# Shaping a minibinder against an AsnC-type protein

The target was an AsnC-type helix-turn-helix domain protein from Pseudomonadaceae, and the sequence used may represent only one domain of it. The site considered here lay near its C-terminus, where a helical stretch leads through a short loop into a β-strand.

Target sequence: MNDIQLDRMDTRIISALRKDGRISHQQLSTQVGLSPSQCLRRVKKLEETGVIRGYTALIDESKLGNDINAWIIVTLHRNKPGARERVALLLQNRPWVRLATGITGDVDFMIRVVAPRMADFTKILVDELSCHPDISSTQSFICLDDLVGH

Starting minibinder, 92 residues: DDDDLDDFLLSFLRRRRRATLDLTYFNKDDFRDDLDDLLARLSRSGGTVFHIYSNNNTIYFYVKHGKDYFVFVFEFDDDDGPRAHITARRRR

Predicted starting complex, target first:
């Protein structure tokens, strides 16, 4: 099922795609040292096998009017059956959540949230998170910039 | 009240180590408008919110202003209509 063998050329293709997901097969050919047809076949196989899960755009949130960008650590109440599932569903269905990941340790989720202004962000914290019956607490860290990744 | 919040902030930033302000609001929108005004005023004065902690009825704003550090604490009761007990404390 996931019997995937990656060679050095596949690794170079992946590295190039991490930097530019819109790279043409001709440009990829030049960077990797394979023919364009070889690049096409290998990229398609990486997609078909699920090594490449998809493509997305990196968006400058401030240009969309979201001046607040924050990481939030969410801690659930213990001993509440179904709490994790209910909160995970909440996070998956909110447009102000840009990323949500379950994490290990004494906390439960780490999420990336955007909002236009601090007051809008505080409304999310109070109405959507702090008042949620399954959520015990949150910790928010205001993002300054993205140095690597997105 | 906007005037009360502005007076609180200006007085606190000038010389107090600790200050409190109690406000009662008709609705959540008025509370959030005053919070927005406070945060905007802090920003214009050079304050930066660097950390926020919240639980079910309290929000803590950790603010840096020059060499000074403040914690603003907003306590509220959603069920009886929002009221705020704003506490600020200087650490330096």
């Amino acid at each position: 099922m996931n019997d995937i063998q990656l060679d050095r050329m596949d690794t170079r293709i992946i590295s190039a795609l991490r930097k530019d997901g819109r790279i043409s097969h001709q440009q990829l050919s030049t960077q990797v040292g394979l023919s364009p047809s070889q690049c096409l076949r290998r990229v398609k196989k990486l997609e078909e096998t699920g090594v490449i899960r998809g493509y997305t755009a990196l968006i400058d949130e401030s240009k969309l009017g979201n001046d607040i960008n924050a990481w939030i650590i969410v801690t659930l109440h213990r001993n509440k059956p179904g709490a994790r599932e209910r909160v995970a569903l909440l996070l998956q269905n909110r447009p102000w959540v840009r990323l949500a990941t379950g994490i290990t340790g004494d906390v439960d989720f780490m999420i990336r949230v955007v909002a236009p202004r601090m007051a809008d962000f505080t409304k999310i914290l109070v109405d959507e998170l702090s008042c949620h019956p399954d959520i015990s607490s949150t910790q928010s860290f205001i993002c300054l910039d993205d140095l690597v990744g997105h | 009240d906007d005037d009360d919040l502005d007076d609180f902030l200006l007085s606190f930033l000038r010389r107090r180590r600790r200050a409190t302000l109690d406000l009662t609001y008709f609705n959540k929108d008025d509370f959030r408008d005053d919070l927005d005004d406070l945060l905007a005023r802090l920003s214009r004065s050079g304050g930066t919110v660097f950390h926020i902690y919240s639980n079910n009825n309290t929000i803590y704003f950790y603010v840096k202003h020059g060499k000074d550090y403040f914690v603003f604490v907003f306590e509220f009761d959603d069920d009886d209509g929002p009221r705020a007990h704003i506490t600020a404390r200087r650490r330096r």

All structures and binding effects described here came from computation, and none was measured. Each variant was built from the incumbent, the best design up to that point, and compared with it. The starting design could not be placed on the target with confidence.

## The binder's second strand and adjoining loop

The complex formed by the target and the binder bearing S54P was predicted to be looser than with the incumbent. Neither design had a reliable docking position, so contacts could not explain the result. Binder position 54 lay in the second strand, and proline, which lacks a backbone NH and restricts the chain, generally suits strands poorly. Ser54 stayed.

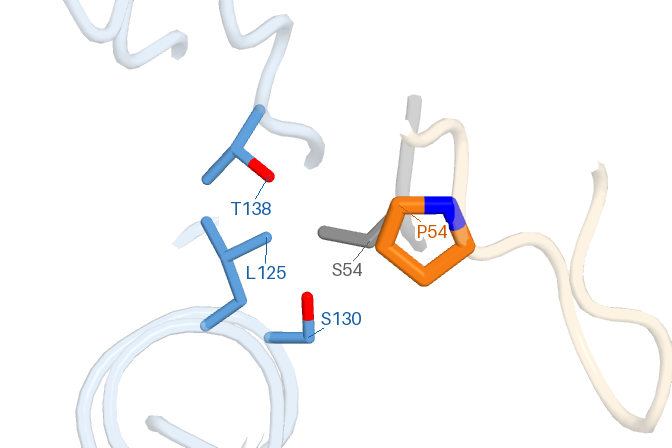
S54P is shown near target Leu125, Ser130 and Thr138, with the old side chain in gray, the new one in orange and target residues in blue. Each close-up shows one of several predicted models, with close polar atoms joined by dashes; the description keeps to bonds found in a majority of the models.

With S54L and N56V together, the binder's modelled grip on the target loosened. Two small polar side chains, one in the strand and one in the following loop, had become hydrophobic. The placement remained uncertain and the two effects could not be separated. Neither replacement was kept.

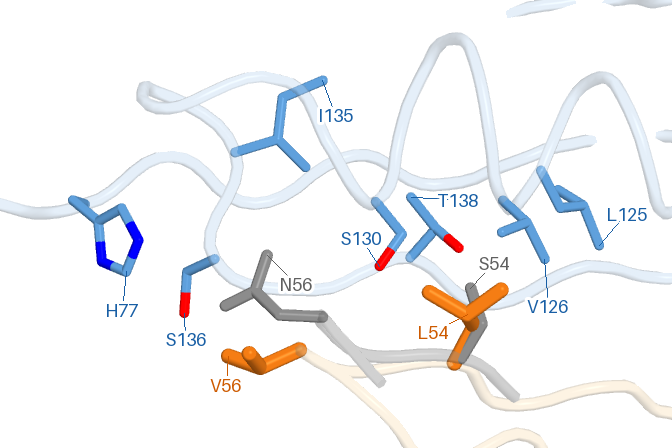
S54L and N56V are shown with target residues including Leu125, Ser130, Ile135 and Thr138.

The N56R variant was predicted to bind about as well as the incumbent. A long, positively charged side chain in the loop still gave no dependable binding arrangement, and the starting design was retained.

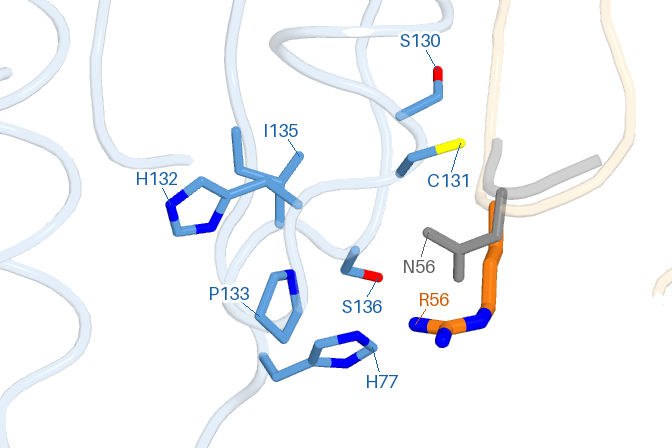
N56R is shown with target residues including His77, Ser130, Cys131 and His132.

According to the prediction, H51T made the binder no better or worse at holding the target. This model did place the strand: binder Thr51 hydrogen-bonded to target Gln139 and the backbone of Ser140, and rested against Phe141. Threonine suits strands and offers a hydroxyl, but these contacts brought no overall advantage, so His51 remained.

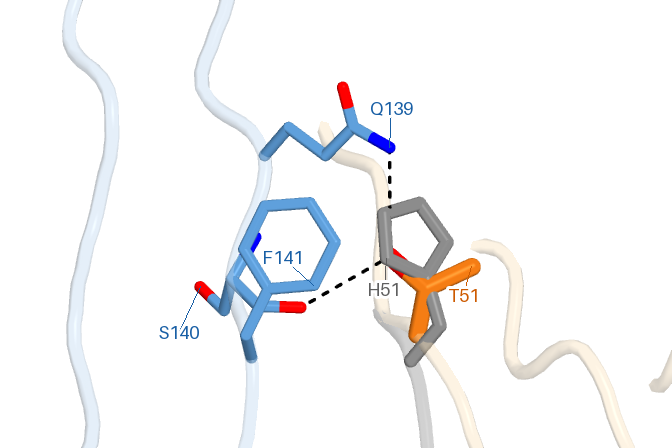
H51T is shown beside target Gln139, Ser140 and Phe141.

The complex with the binder bearing L39Y and N56K was predicted to be far tighter than with the incumbent. Where the starting design had no settled position, Tyr39 in the binder's second helix now lay against target Ile68 and Met118, and binder Lys56 made backbone hydrogen bonds with target Ser130.

The aromatic ring plausibly supplied a broad surface for those hydrophobic neighbors. Because Lys56 bonded through its main chain, any benefit from its side chain may have been indirect. Neither replacement could be credited alone, and both were carried forward.

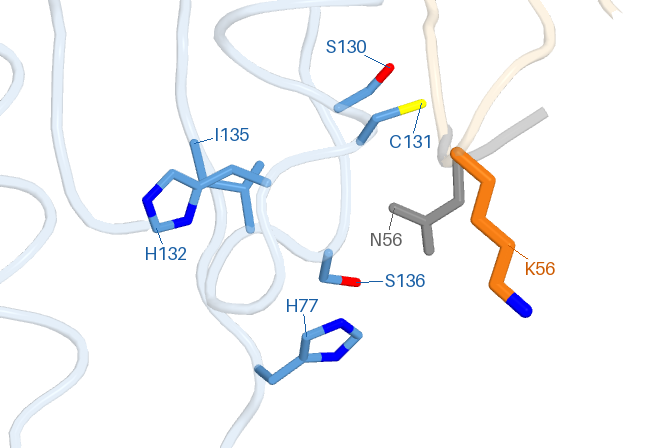
N56K is shown with target residues including Ser130, Cys131, His132 and Ser136.

## The start of the target helix

The computed grip of the D36S variant on the target tightened. Asp36, in the binder's second helix, had formed a salt bridge with target Arg117 and hydrogen bonds to the backbone of Met118 and Ala119. Ser36 kept the bond to Ala119 and nestled against both Met118 and Ala119, while binder Asp33 took over the pairing with Arg117. Binder Ile52 and Phe61 lost contact with target Phe121 and Thr122, respectively.

Serine may have fitted the start of the target helix more comfortably than aspartate, with a neighbor covering the lost salt bridge. D36S joined the incumbent.

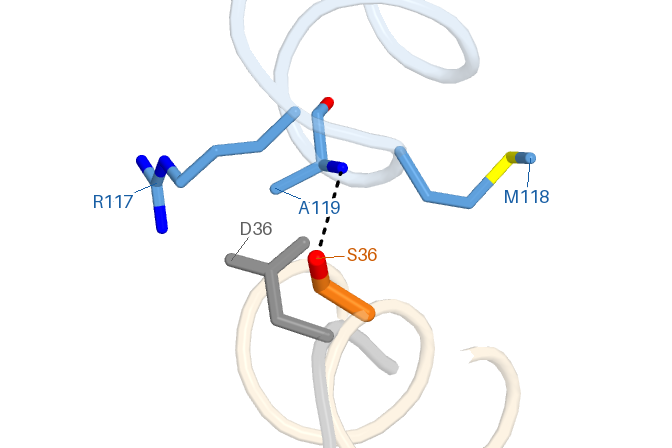
D36S is shown beside target Arg117, Met118 and Ala119.

## The binder's sheet and neighboring residues

The I52Q variant was predicted to bind much less avidly than the incumbent. Binder Ile52 had fitted against target Met118 and Ile142 while its backbone paired with Ser140. With glutamine, the binder could no longer be docked reliably. Isoleucine both favors strands and provides hydrophobic surface, and a flexible polar amide probably served neither purpose as well. Ile52 was retained.

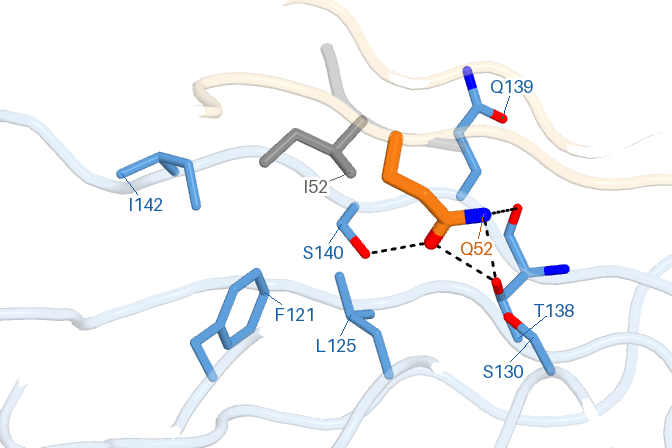
I52Q is shown with target residues including Phe121, Ser140 and Ile142.

According to the prediction, Y53A with F61L made the binder far worse at holding the target. Binder Tyr53 had lain over Ser137 and Gln139 of the target strand, and Phe61, in the binder's third strand, had touched target Met118. The variant had no trustworthy placement. Removing two aromatic rings probably cost too much packing, although the share of each was unknown. Both replacements were discarded.

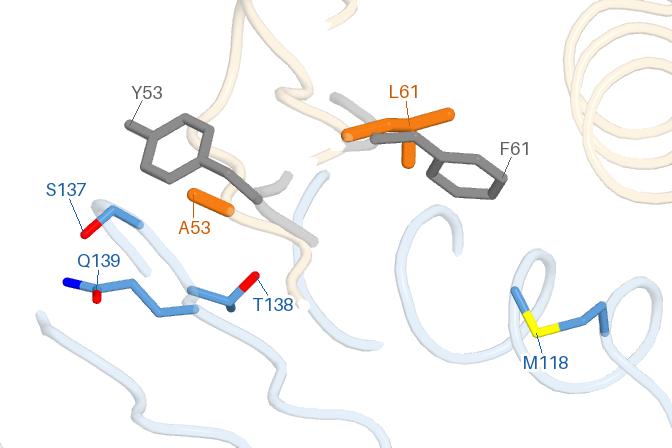
Y53A and F61L are shown with target Met118, Ser137, Thr138 and Gln139.

The complex with the binder bearing L35I and I59Q was expected to be far looser than with the incumbent. Leu35 in the binder's helix had met target Thr122, and Ile59 in its third strand had met Thr122 and Val126. The variant lost its defined position on the target. Branching close to the helix backbone at 35, polarity at 59, or both could have disturbed this largely nonpolar junction. Neither was adopted.

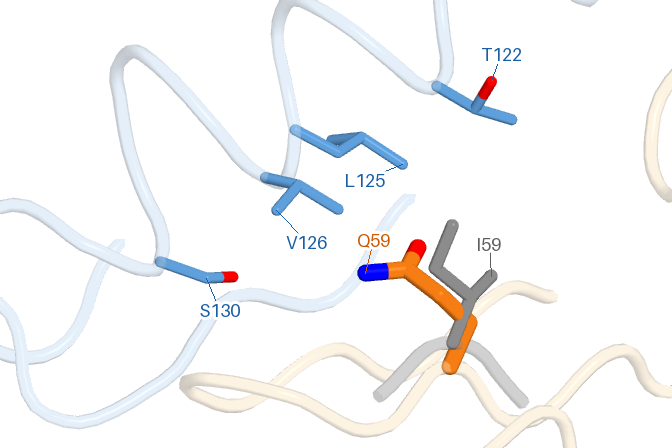
I59Q is shown near target Thr122, Leu125, Val126 and Ser130.

With F50Y and K56R, the predicted grip loosened greatly. Binder Phe50 had only grazed target Ser140 and Phe141, and Tyr50 grazed Phe141 alone. Arg56 lacked the backbone hydrogen bonds that Lys56 had made with target Ser130, merely brushing it and Cys131. New contacts from binder Ser54 to target Ser130 and binder Phe76 to target Val126 did not compensate.

The lost loop bonds offered a plausible explanation, but a contribution from F50Y could not be excluded. The incumbent stood.

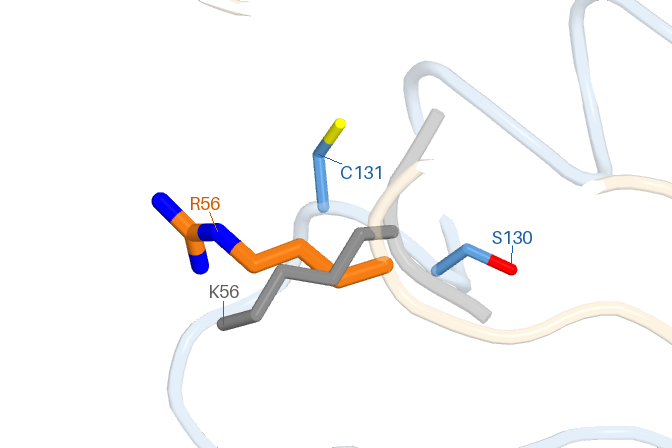
K56R is shown beside target Ser130 and Cys131.

## Along the target helix

The R32F variant was predicted to bind far more avidly than the incumbent. Arg32, in the binder's second helix, had leaned on target Ala119 and Lys123 and formed a salt bridge with Asp127. Phe32 gave up that bridge but spread across Ala119, Thr122, Lys123, Val126 and Asp127. Its ring probably covered the nonpolar parts of this helical face better, while also removing a positive charge from beside Lys123.

The surroundings adjusted too. Binder Asp29 paired with target Lys123, binder Ser54 hydrogen-bonded to target Ser130, and binder Phe61 moved from target Met118 to Thr122. Binder Tyr39 and Ile52 lost their respective contacts with target Ile68 and Ile142. R32F was carried forward.

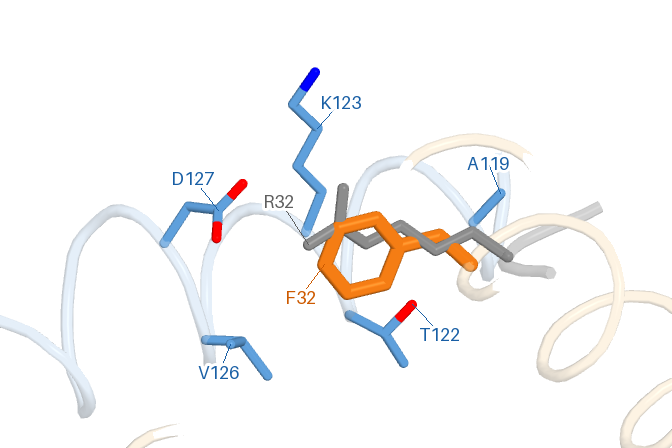
R32F is shown with target Ala119, Thr122, Lys123, Val126 and Asp127.

According to the prediction, K28F made the binder much worse at holding the target. Binder Lys28, one helical turn before Phe32, had rested against target Asp127 and formed a salt bridge with it. Phe28 found no consistent partner. Hydrogen bonds from binder Ser54, Asn55 and Lys56 to target Thr138, Ser136 and Ser130, respectively, were also lost, although binder Asn55 gained a bond to Ser130 and binder Phe76 reached target Val126.

Unlike the ring at 32, this one apparently sacrificed a charge pair without gaining a surface to cover. Lys28 stayed.

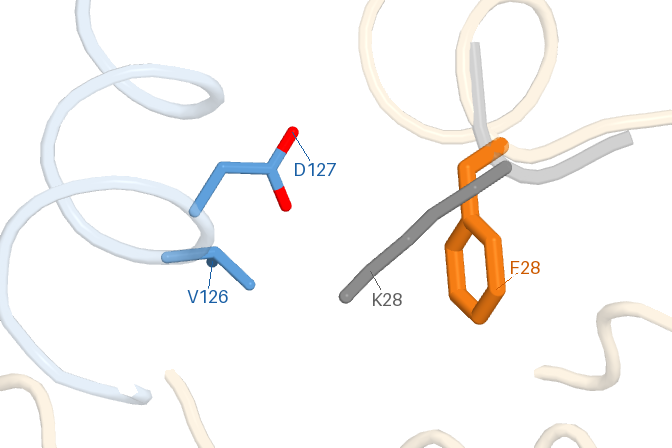
K28F is shown near target Val126 and Asp127.

The complex with the binder bearing S36E was predicted to be about as tight as with the incumbent. Binder Glu36 preserved serine's contacts with target Met118 and Ala119, including the hydrogen bond, and added a salt bridge to Arg117. The cost of ordering and desolvating a long charged side chain may have offset that addition. Negative charge therefore seemed tolerable here, but Ser36 was kept.

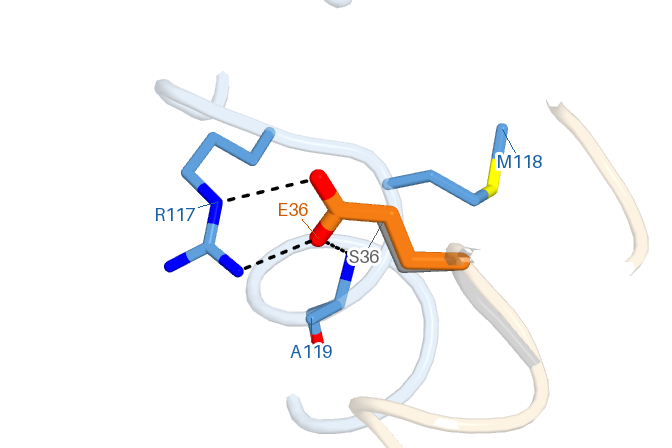
S36E is shown beside target Arg117, Met118 and Ala119.

With K28R and I59W, the modelled grip loosened sharply. Binder Lys28 had paired with target Asp127 and binder Ile59 had touched target Thr122, whereas the variant had no credible docking arrangement. Tryptophan might have crowded the space occupied by isoleucine, but this comparison alone could not apportion the loss. The pair was rejected.

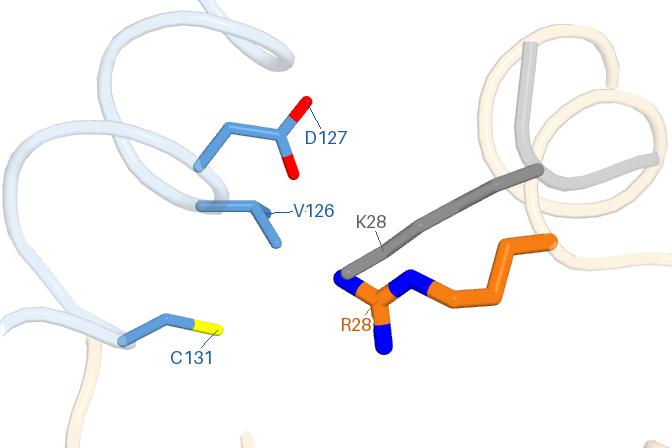
K28R is shown near target Val126, Asp127 and Cys131.

The variant with K28R alone was predicted to bind less avidly than the incumbent. Binder Arg28 maintained the salt bridge to target Asp127 but lost lysine's close packing against it, suggesting that shape mattered as well as charge. The milder decline also implied that I59W had added to the damage in the preceding variant. Lys28 was retained.

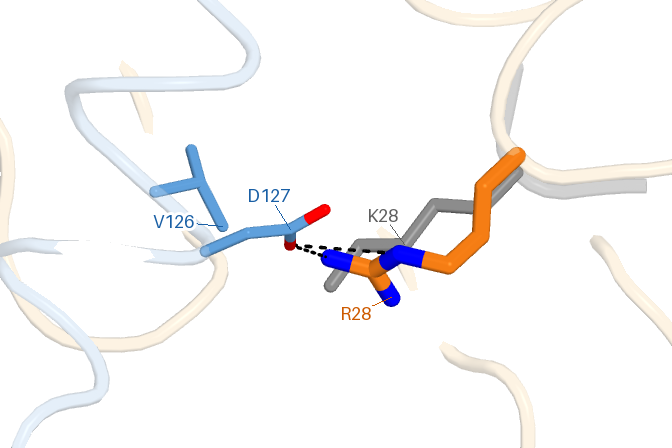
K28R is shown beside target Val126 and Asp127.

According to the prediction, K28R combined with S36E made the binder worse at holding the target. Binder Arg28 again offered only the salt bridge to target Asp127. Binder Glu36 touched target Arg117, Met118 and Ala119 and hydrogen-bonded to the backbone of the latter two, but this time formed no salt bridge. The outcome matched the separate tests, in which K28R was unfavorable and S36E roughly neutral. The incumbent was unchanged.

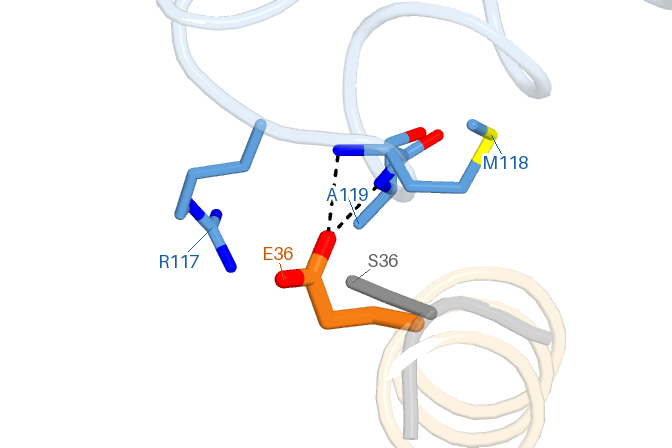
S36E is shown with target Arg117, Met118 and Ala119.

## The assembled interface

The best design overall carried R32F, D36S, L39Y and N56K. It had a confidently modelled interface and was predicted to bind far better than the starting design.

Final sequence: DDDDLDDFLLSFLRRRRRATLDLTYFNKDDFFDDLSDLYARLSRSGGTVFHIYSNKNTIYFYVKHGKDYFVFVFEFDDDDGPRAHITARRRR

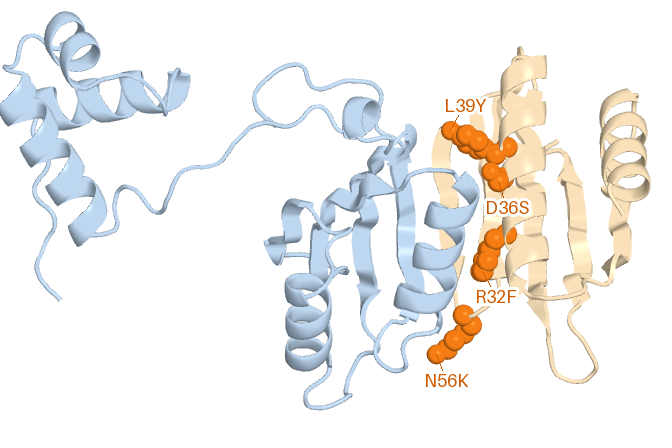
The whole final complex is shown with the target in pale blue, the binder in pale orange and the side chains that differ from the start as orange spheres.

For the target helix, the predictions favored nonpolar cover flanked by charge pairs. Binder Phe32 spanned the face from Ala119 to Asp127. Binder Leu35, Ile59 and Phe61 gathered around target Thr122, and Tyr39 and Ile52 around target Met118. Binder Lys28, Asp29 and Asp33 paired with target Asp127, Lys123 and Arg117, respectively. At binder position 36, serine or glutamate served about equally, each bonding to the backbone of target Ala119.

For the target strand, the predictions favored a partner strand. Binder Ile52 and Ser54 paired through their backbones with target Ser140 and Thr138, while binder His51 lay against target Phe141 and Tyr53 against Ser137 and Gln139. Binder Asn55 bonded to target Ser136, and the Ser54 hydroxyl and Lys56 backbone to target Ser130.

The predictions disfavored glutamine at binder position 52, proline at 54, and phenylalanine or arginine at 28. With less certainty, because these replacements came in pairs, they also argued against shrinking the aromatic residues at 53 and 61, putting a polar or very bulky side chain at 59, and exchanging Lys56 for arginine.